The binder covered a surface of a phage tail assembly protein that ran along a helix near the start of the chain, across neighbouring strands and onto a loop between later helices. It offered both nonpolar side chains and acidic patches.

The target, possibly one domain of the full protein: MSHTENQENKETIQKVASETISSLKIEHGQDLRKLTLPANEDETEFIEVMAVVPKRKIIGQYQKYERIDPLKAQEIVVKNCVLTDKEKVLADDGLFYSAFTALTELMPIRQGKSERA

The starting design, a 69-residue minibinder: NYLFAAVRKDGRLYIVEVSEEGTRFVISYKEGDEPIEFKATAEELEKITGLTAKLALEAAKETRRLLNQ

The two are predicted to dock like this:
């Protein structure tokens, strides 16, 4: 293995890792989040997953299905907003509901007021 | 456990997850608003991302290191 190949590999590794962070920030901006999810029943082990704040389109799809098919509504939120470890989160009920709960707490729903002018 | 990296190619951002032993891969991306996800072989990974399995794993490890700083 030549020093040139090792240097090129190291440069590729550094570039991809640096661009991973910048690309996620460009794609999602201030909506990017890290979720800490209990990985076992005793909640003594945790995983960290990258996620995004659910926005208008995802909130709307959640609300559309909430009464018709609540599991589908929850899956829509998790599938669209969890970016990493998605298969693991979807397969484990504890991780799934922990992620769903965290994501619903992130939804940007604000109380508006109105008054007569 | 899986580590991840992201690669932008042809205007699309791919999330690449790699098992810690470097033998299992999941690729995901958005097509419009639809999330797409699939298990990939090392050959499919390299075709889509340009990264060998080894480089993808090492890039994912480095990504975790940078995120923990």
């Amino acid at each position: 293995m030549s020093h040139t190949e090792n240097q090129e590999n190291k440069e590729t590794i550094q570039k991809v890792a640096s661009e991973t962070i910048s690309s996620l920030k460009i794609e999602h901006g201030q909506d990017l989040r890290k979720l800490t999810l209990p990985a076992n029943e005793d909640e003594t082990e945790f995983i960290e997953v990258m996620a995004v704040v659910p926005k208008r389109k995802i909130i709307g799809q959640y609300q559309k299905y909430e009464r018709i098919d609540p599991l589908k509504a929850q899956e829509i939120v998790v599938k669209n907003c969890v970016l990493t470890d998605k298969e693991k989160v979807l397969a484990d009920d504890g991780l799934f509901y922990s992620a769903f709960t965290a994501l619903t707490e992130l939804m940007p729903i604000r109380q508006g007021k109105s008054e007569r002018a | 456990n899986y580590l991840f990296a992201a690669v932008r190619k042809d205007g699309r951002l791919y999330i690449v997850e790699v098992s810690e032993e470097g033998t299992r891969f999941v690729i995901s991306y958005k097509e419009g608003d639809e999330p797409i996800e699939f298990k990939a072989t090392a050959e499919e990974l390299e075709k889509i991302t340009g990264l060998t399995a080894k480089l993808a794993l090492e890039a994912a490890k480095e990504t975790r290191r940078l995120l923990n700083q």

The binder laid its first strand and second helix against the target helix spanning N9 to E27, while its second and fourth strands reached the target's K79 to E87 region. All structures and changes in binding were computed, not measured. Each mutant was compared with its parent, the best design up to that point.

## Mutant 1: L13I

The L13I mutant, set against the parent, was predicted to be a weaker binder. Leucine on the binder's second strand had rested against target S23 and E27, whereas isoleucine only grazed them. Branching nearer the backbone may have shortened its reach in this setting.

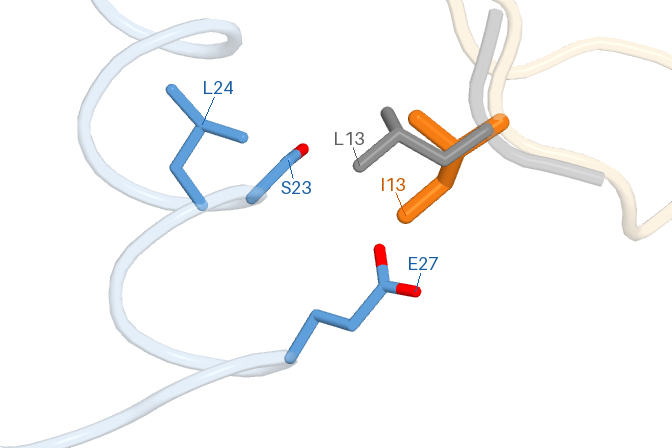
Binder L13I beside target S23, L24 and E27, with the old side chain gray, the new one orange and target residues blue. Here and below, any dashes link polar atoms that lie close in one sampled model; some don't hold up in repeat predictions, and the text doesn't count them.

## Mutant 2: F4L

Here F4L lowered predicted binding. The phenylalanine, on the first strand, had spanned target T20, L24, M50 and T84, but leucine merely brushed T20. The binder shifted, forming new salt bridges while its second strand lost packing against target S23, E27 and T84. The broad ring probably helped seat the whole interface.

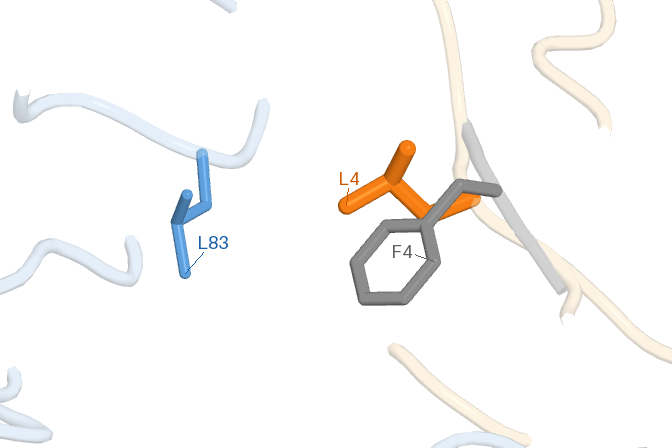
Binder F4L near target L83, with the old binder laid onto the new pose.

## Mutant 3: A5F

The A5F mutant's predicted affinity for the target increased. Alanine on the first strand had scarcely reached target V16 and T20, while phenylalanine packed against V16. Covering this nonpolar side chain apparently outweighed the loss of contact between binder L13 and target S23. This mutant became the parent.

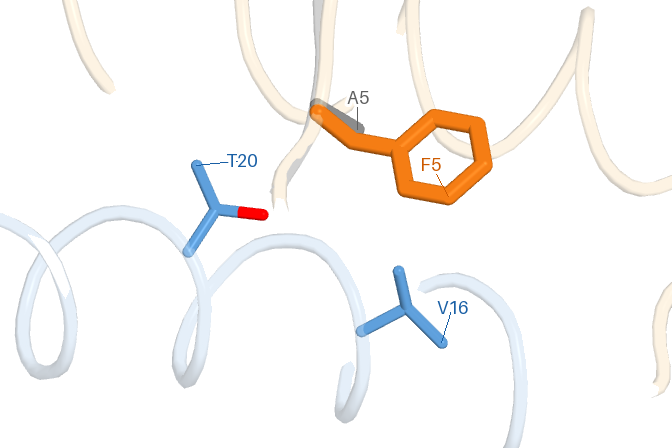
Binder A5F with target V16 and T20.

## Mutant 4: E37K

Compared with the parent, the E37K mutant was modelled as a weaker binder. Neither glutamate nor lysine at this fourth-strand position made much contact with target K86 or E87. With opposite charges side by side on the target, a reversal may only have exchanged one repulsion for another. Packing against target T84 and N80 was also lost elsewhere.

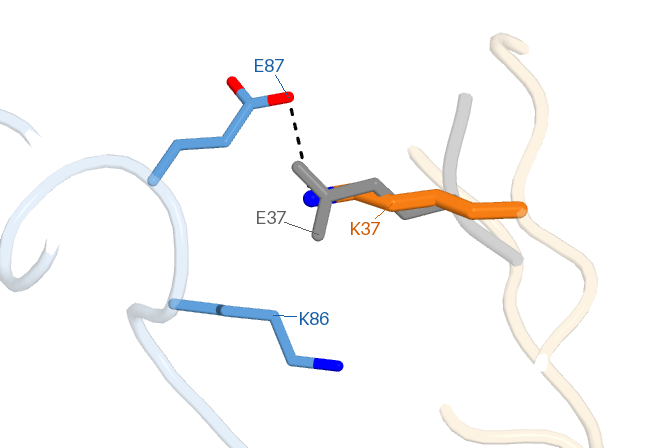
Binder E37K with target K86 and E87.

## Mutant 5: L55I

Here L55I kept predicted binding steady. Both isomers, on the binder's second helix, lay against target N9 and I13, suggesting that this site was indifferent to where the chain branched. The parent was retained.

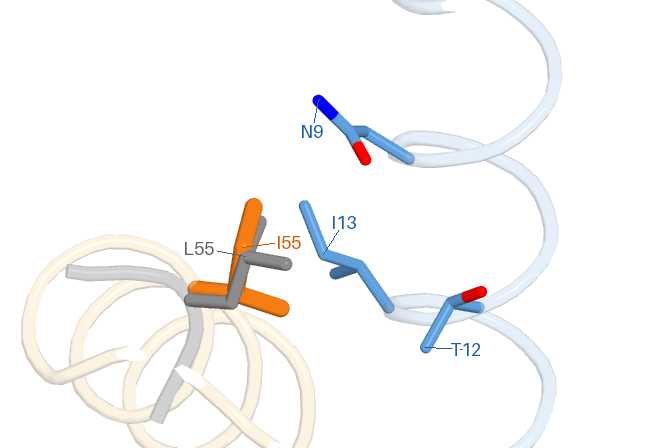
Binder L55I with target N9, T12 and I13.

## Mutant 6: A6T

The A6T mutant's computed affinity was maintained. Threonine preserved this first-strand position's packing and backbone hydrogen bond with target T20, added a further hydrogen bond to it and reached target L24. The new bond may only have repaid the cost of taking a hydroxyl out of water. Alanine stayed.

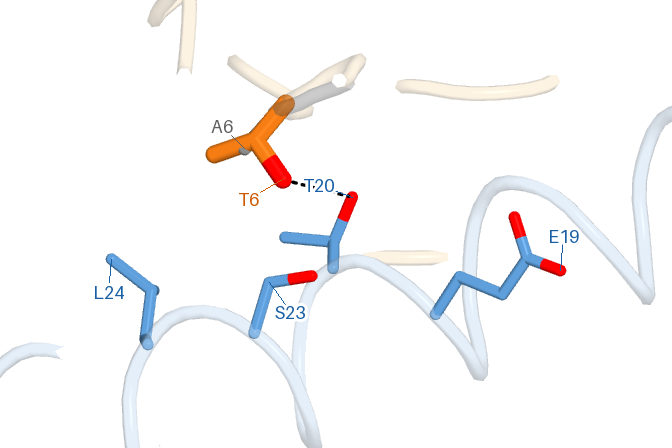
Binder A6T with target E19, T20, S23 and L24.

## Mutant 7: E17K

The E17K mutant was predicted to bind far more weakly than the parent. Glutamate on the second strand had packed against target T84 and hydrogen-bonded to the backbone of target D85, despite that residue's negative charge. Lysine lost both interactions and only skimmed target E87. A carboxylate can accept a bond from a backbone NH, as an ammonium group cannot, and this seemed to matter more than complementary charge.

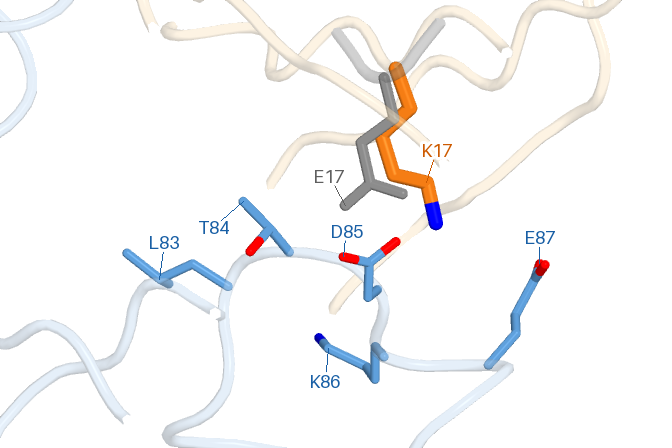
Binder E17K beside target L83 through E87.

## Mutant 8: I15W

Here I15W sharply lowered modelled binding. Isoleucine on the second strand had lain at the fringe of target L24, L83 and T84, while tryptophan pressed against S23 and L24. However, the salt bridge from binder R8 to target E27 disappeared, as did packing by binder L13 on target E27 and binder E17 on target T84. The bulky indole probably displaced its neighbours.

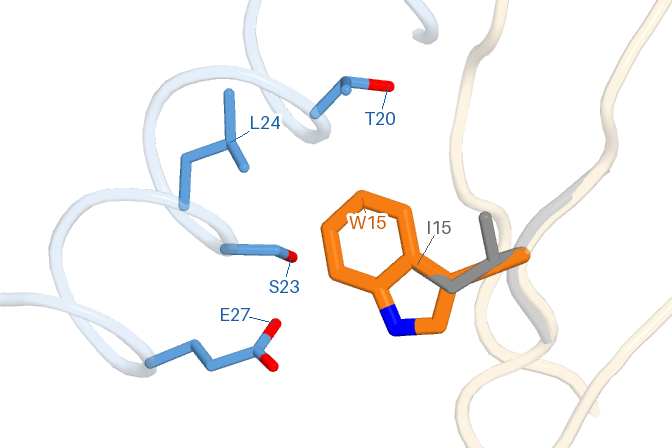
Binder I15W with target T20, S23, L24 and E27, the old binder laid onto the new pose.

## Mutant 9: E17I

The E17I mutant's predicted affinity decreased greatly. Isoleucine hardly met target D85 and retained neither glutamate's bond to that backbone nor its packing on target T84. Removing the nearby like charges evidently did not compensate for losing a hydrogen-bond acceptor.

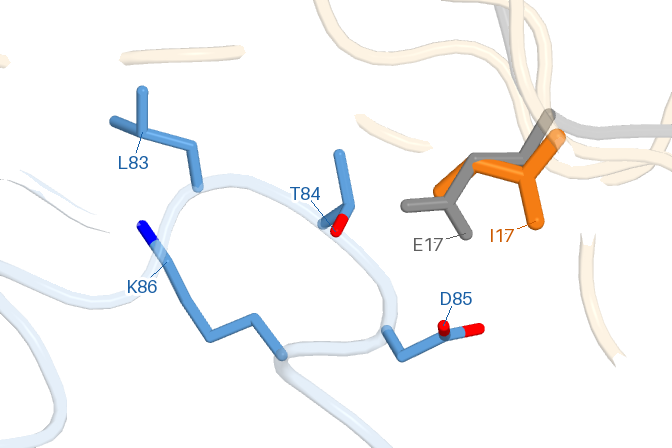
Binder E17I beside target L83 through K86.

## Mutant 10: F5H

Set against the parent, the F5H mutant was an equivalent binder in the predictions. Histidine covered target V16 as phenylalanine had, so a flat ring seemed sufficient even when smaller and more polar. Phenylalanine was kept.

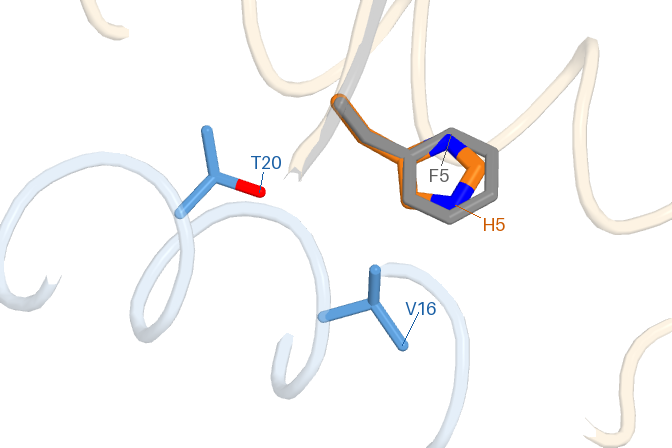
Binder F5H with target V16 and T20.

## Mutant 11: E17L

Here E17L lowered computed binding steeply. Leucine made only glancing contact with target T84 and D85 and could not replace glutamate's hydrogen bond. Its resemblance to the isoleucine result pointed to missing polar chemistry rather than a particular branching pattern.

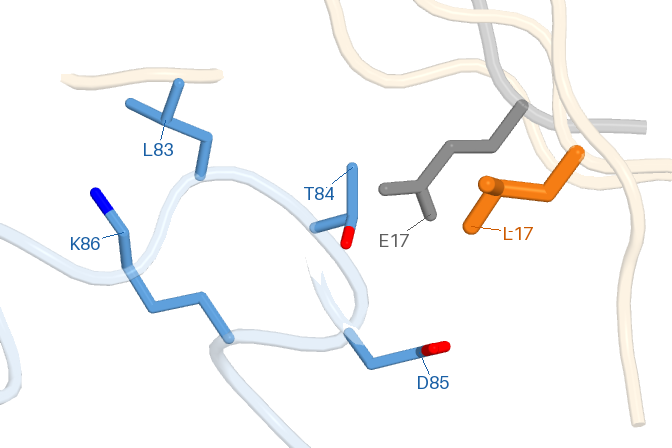
Binder E17L beside target L83 through K86.

## Mutant 12: E37M

The E37M mutant's modelled affinity increased. Methionine settled against target K86 and E87, which glutamate had scarcely touched, and binder K30 gained a hydrogen bond to target N80. A flexible, uncharged chain could plausibly lie along the hydrocarbon stems of both charged residues without repelling either. This mutant, carrying A5F and E37M, became the parent.

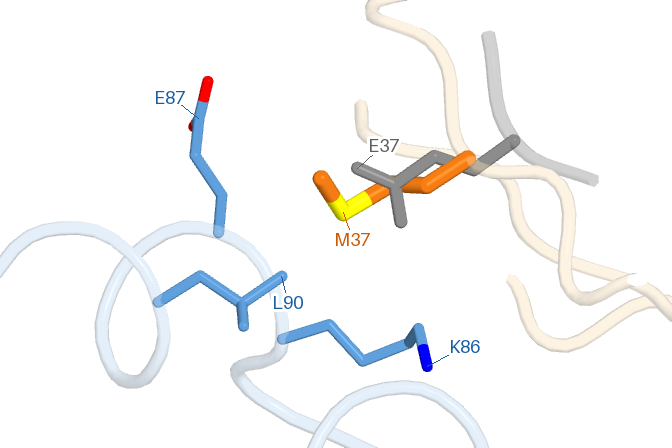
Binder E37M with target K86, E87 and L90.

## Mutant 13: A59R

The A59R mutant was predicted to be a much weaker binder than its parent. Arginine on the second helix still met target V16, as alanine had, but binder F5 lost its hold on that valine. Contacts from binder L55 to target N9 and binder K30 to target N80 also vanished. The long, charged chain probably crowded a snug nonpolar site.

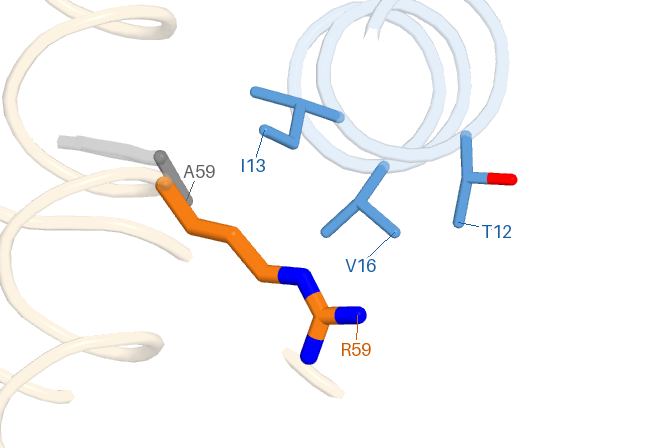
Binder A59R with target T12, I13 and V16.

## Mutant 14: E17D

Here E17D raised predicted binding. Aspartate kept glutamate's packing on target T84 and its bond to the D85 backbone. Elsewhere, binder I15, V26 and L51 gained contact with target L83, E87 and V16, respectively, although binder K30 lost its bond to target N80. The shorter acid may have let the surfaces sit closer. The mutation joined A5F and E37M in the new parent.

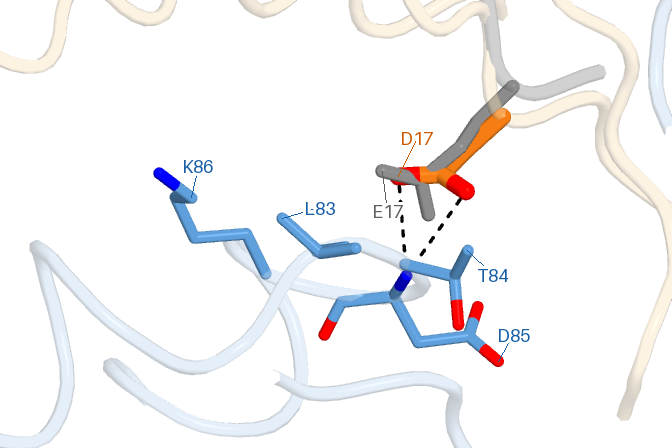
Binder E17D beside target L83 through K86.

## Mutant 15: D17A

The D17A mutant's computed affinity decreased. Alanine made no persistent contact where aspartate had engaged target T84 and D85, and binder I15 slipped away from target L83. Shortness alone therefore seemed insufficient without the carboxylate.

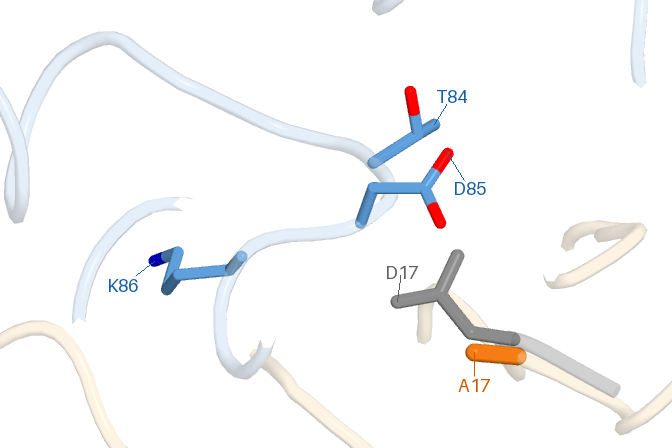
Binder D17A with target T84, D85 and K86.

## Mutant 16: K39S

Relative to the parent, the K39S mutant was predicted to bind about equally well. Lysine on the fourth strand had formed a salt bridge with target E87, which serine barely reached. Such pairs can contribute little when water competes for both charges, a possible explanation here. Lysine remained.

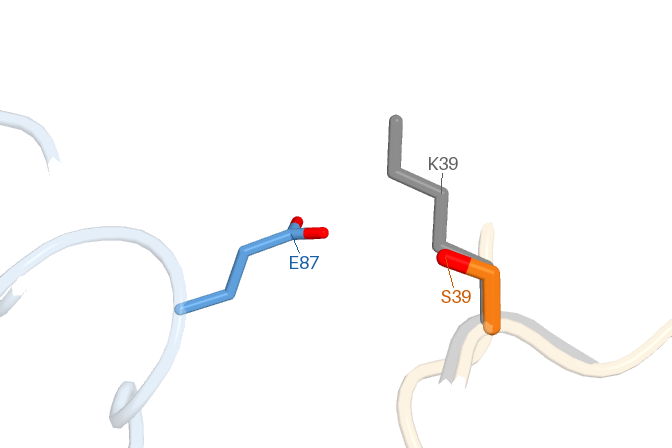
Binder K39S with target E87.

## Mutant 17: L13Y

Here L13Y left modelled binding about level. Tyrosine retained leucine's contacts with target S23 and E27 and extended to target H28, packing against it and forming a hydrogen bond. Binder I15 lost contact with target L83, perhaps offsetting the gain. The parent was unchanged.

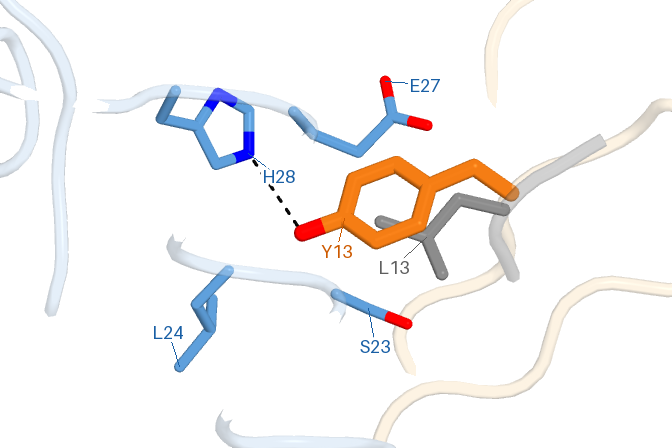
Binder L13Y with target S23, L24, E27 and H28.

## Mutant 18: L13I

The L13I mutant's predicted affinity was maintained in this later parent. Isoleucine gave up leucine's contact with target S23 but this time packed against E27, while binder I15 again lost target L83. Holding E27 may explain why a mutation unfavorable in the starting design was now tolerated, though the contacts did not settle this. Leucine was retained.

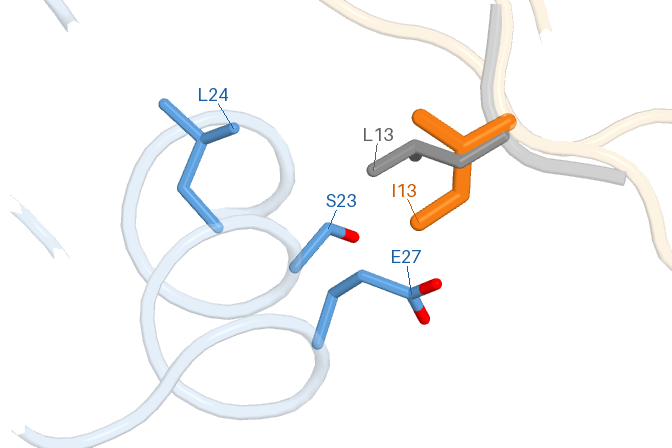
Binder L13I with target S23, L24 and E27.

## What the target favored

The best design carried A5F, E37M and E17D. Its interface was confidently modelled, and it was predicted to bind far better than the starting design.

Its sequence: NYLFFAVRKDGRLYIVDVSEEGTRFVISYKEGDEPIMFKATAEELEKITGLTAKLALEAAKETRRLLNQ

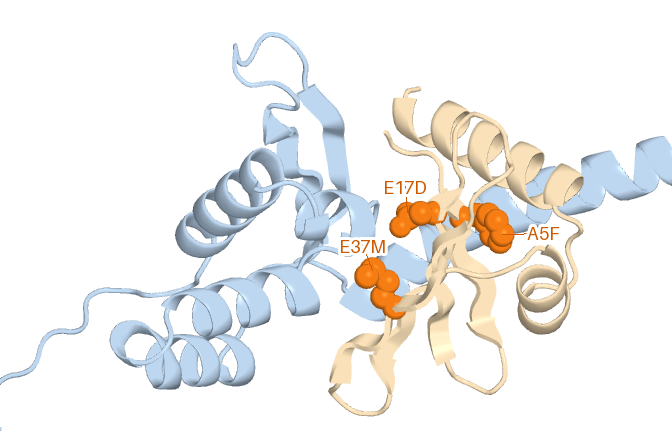
The final complex, with the target pale blue, the binder pale orange and side chains that differ from the start as orange spheres.

Along the target's helix, the predictions favored a broad aromatic residue at binder position 4, bridging target T20, L24, M50 and T84, and a ring at binder position 5 over target V16. Alanine suited binder position 59 beside that valine. On the other side of the site, they favored an acid at binder position 17, preferably aspartate, to engage the backbone of target D85, and uncharged methionine at binder position 37 across target K86, E87 and L90.

Binder positions 6, 39 and 55 tolerated the substitutions tried, as did 13 in the later parent, and added hydrogen bonds at 6 and 13 brought no clear predicted gain. The binder changes to avoid, by these predictions, were shrinking F4 to leucine, placing tryptophan at 15 or arginine at 59, introducing lysine at 37, and giving up the carboxylate at 17, even though it lay beside an acidic target residue.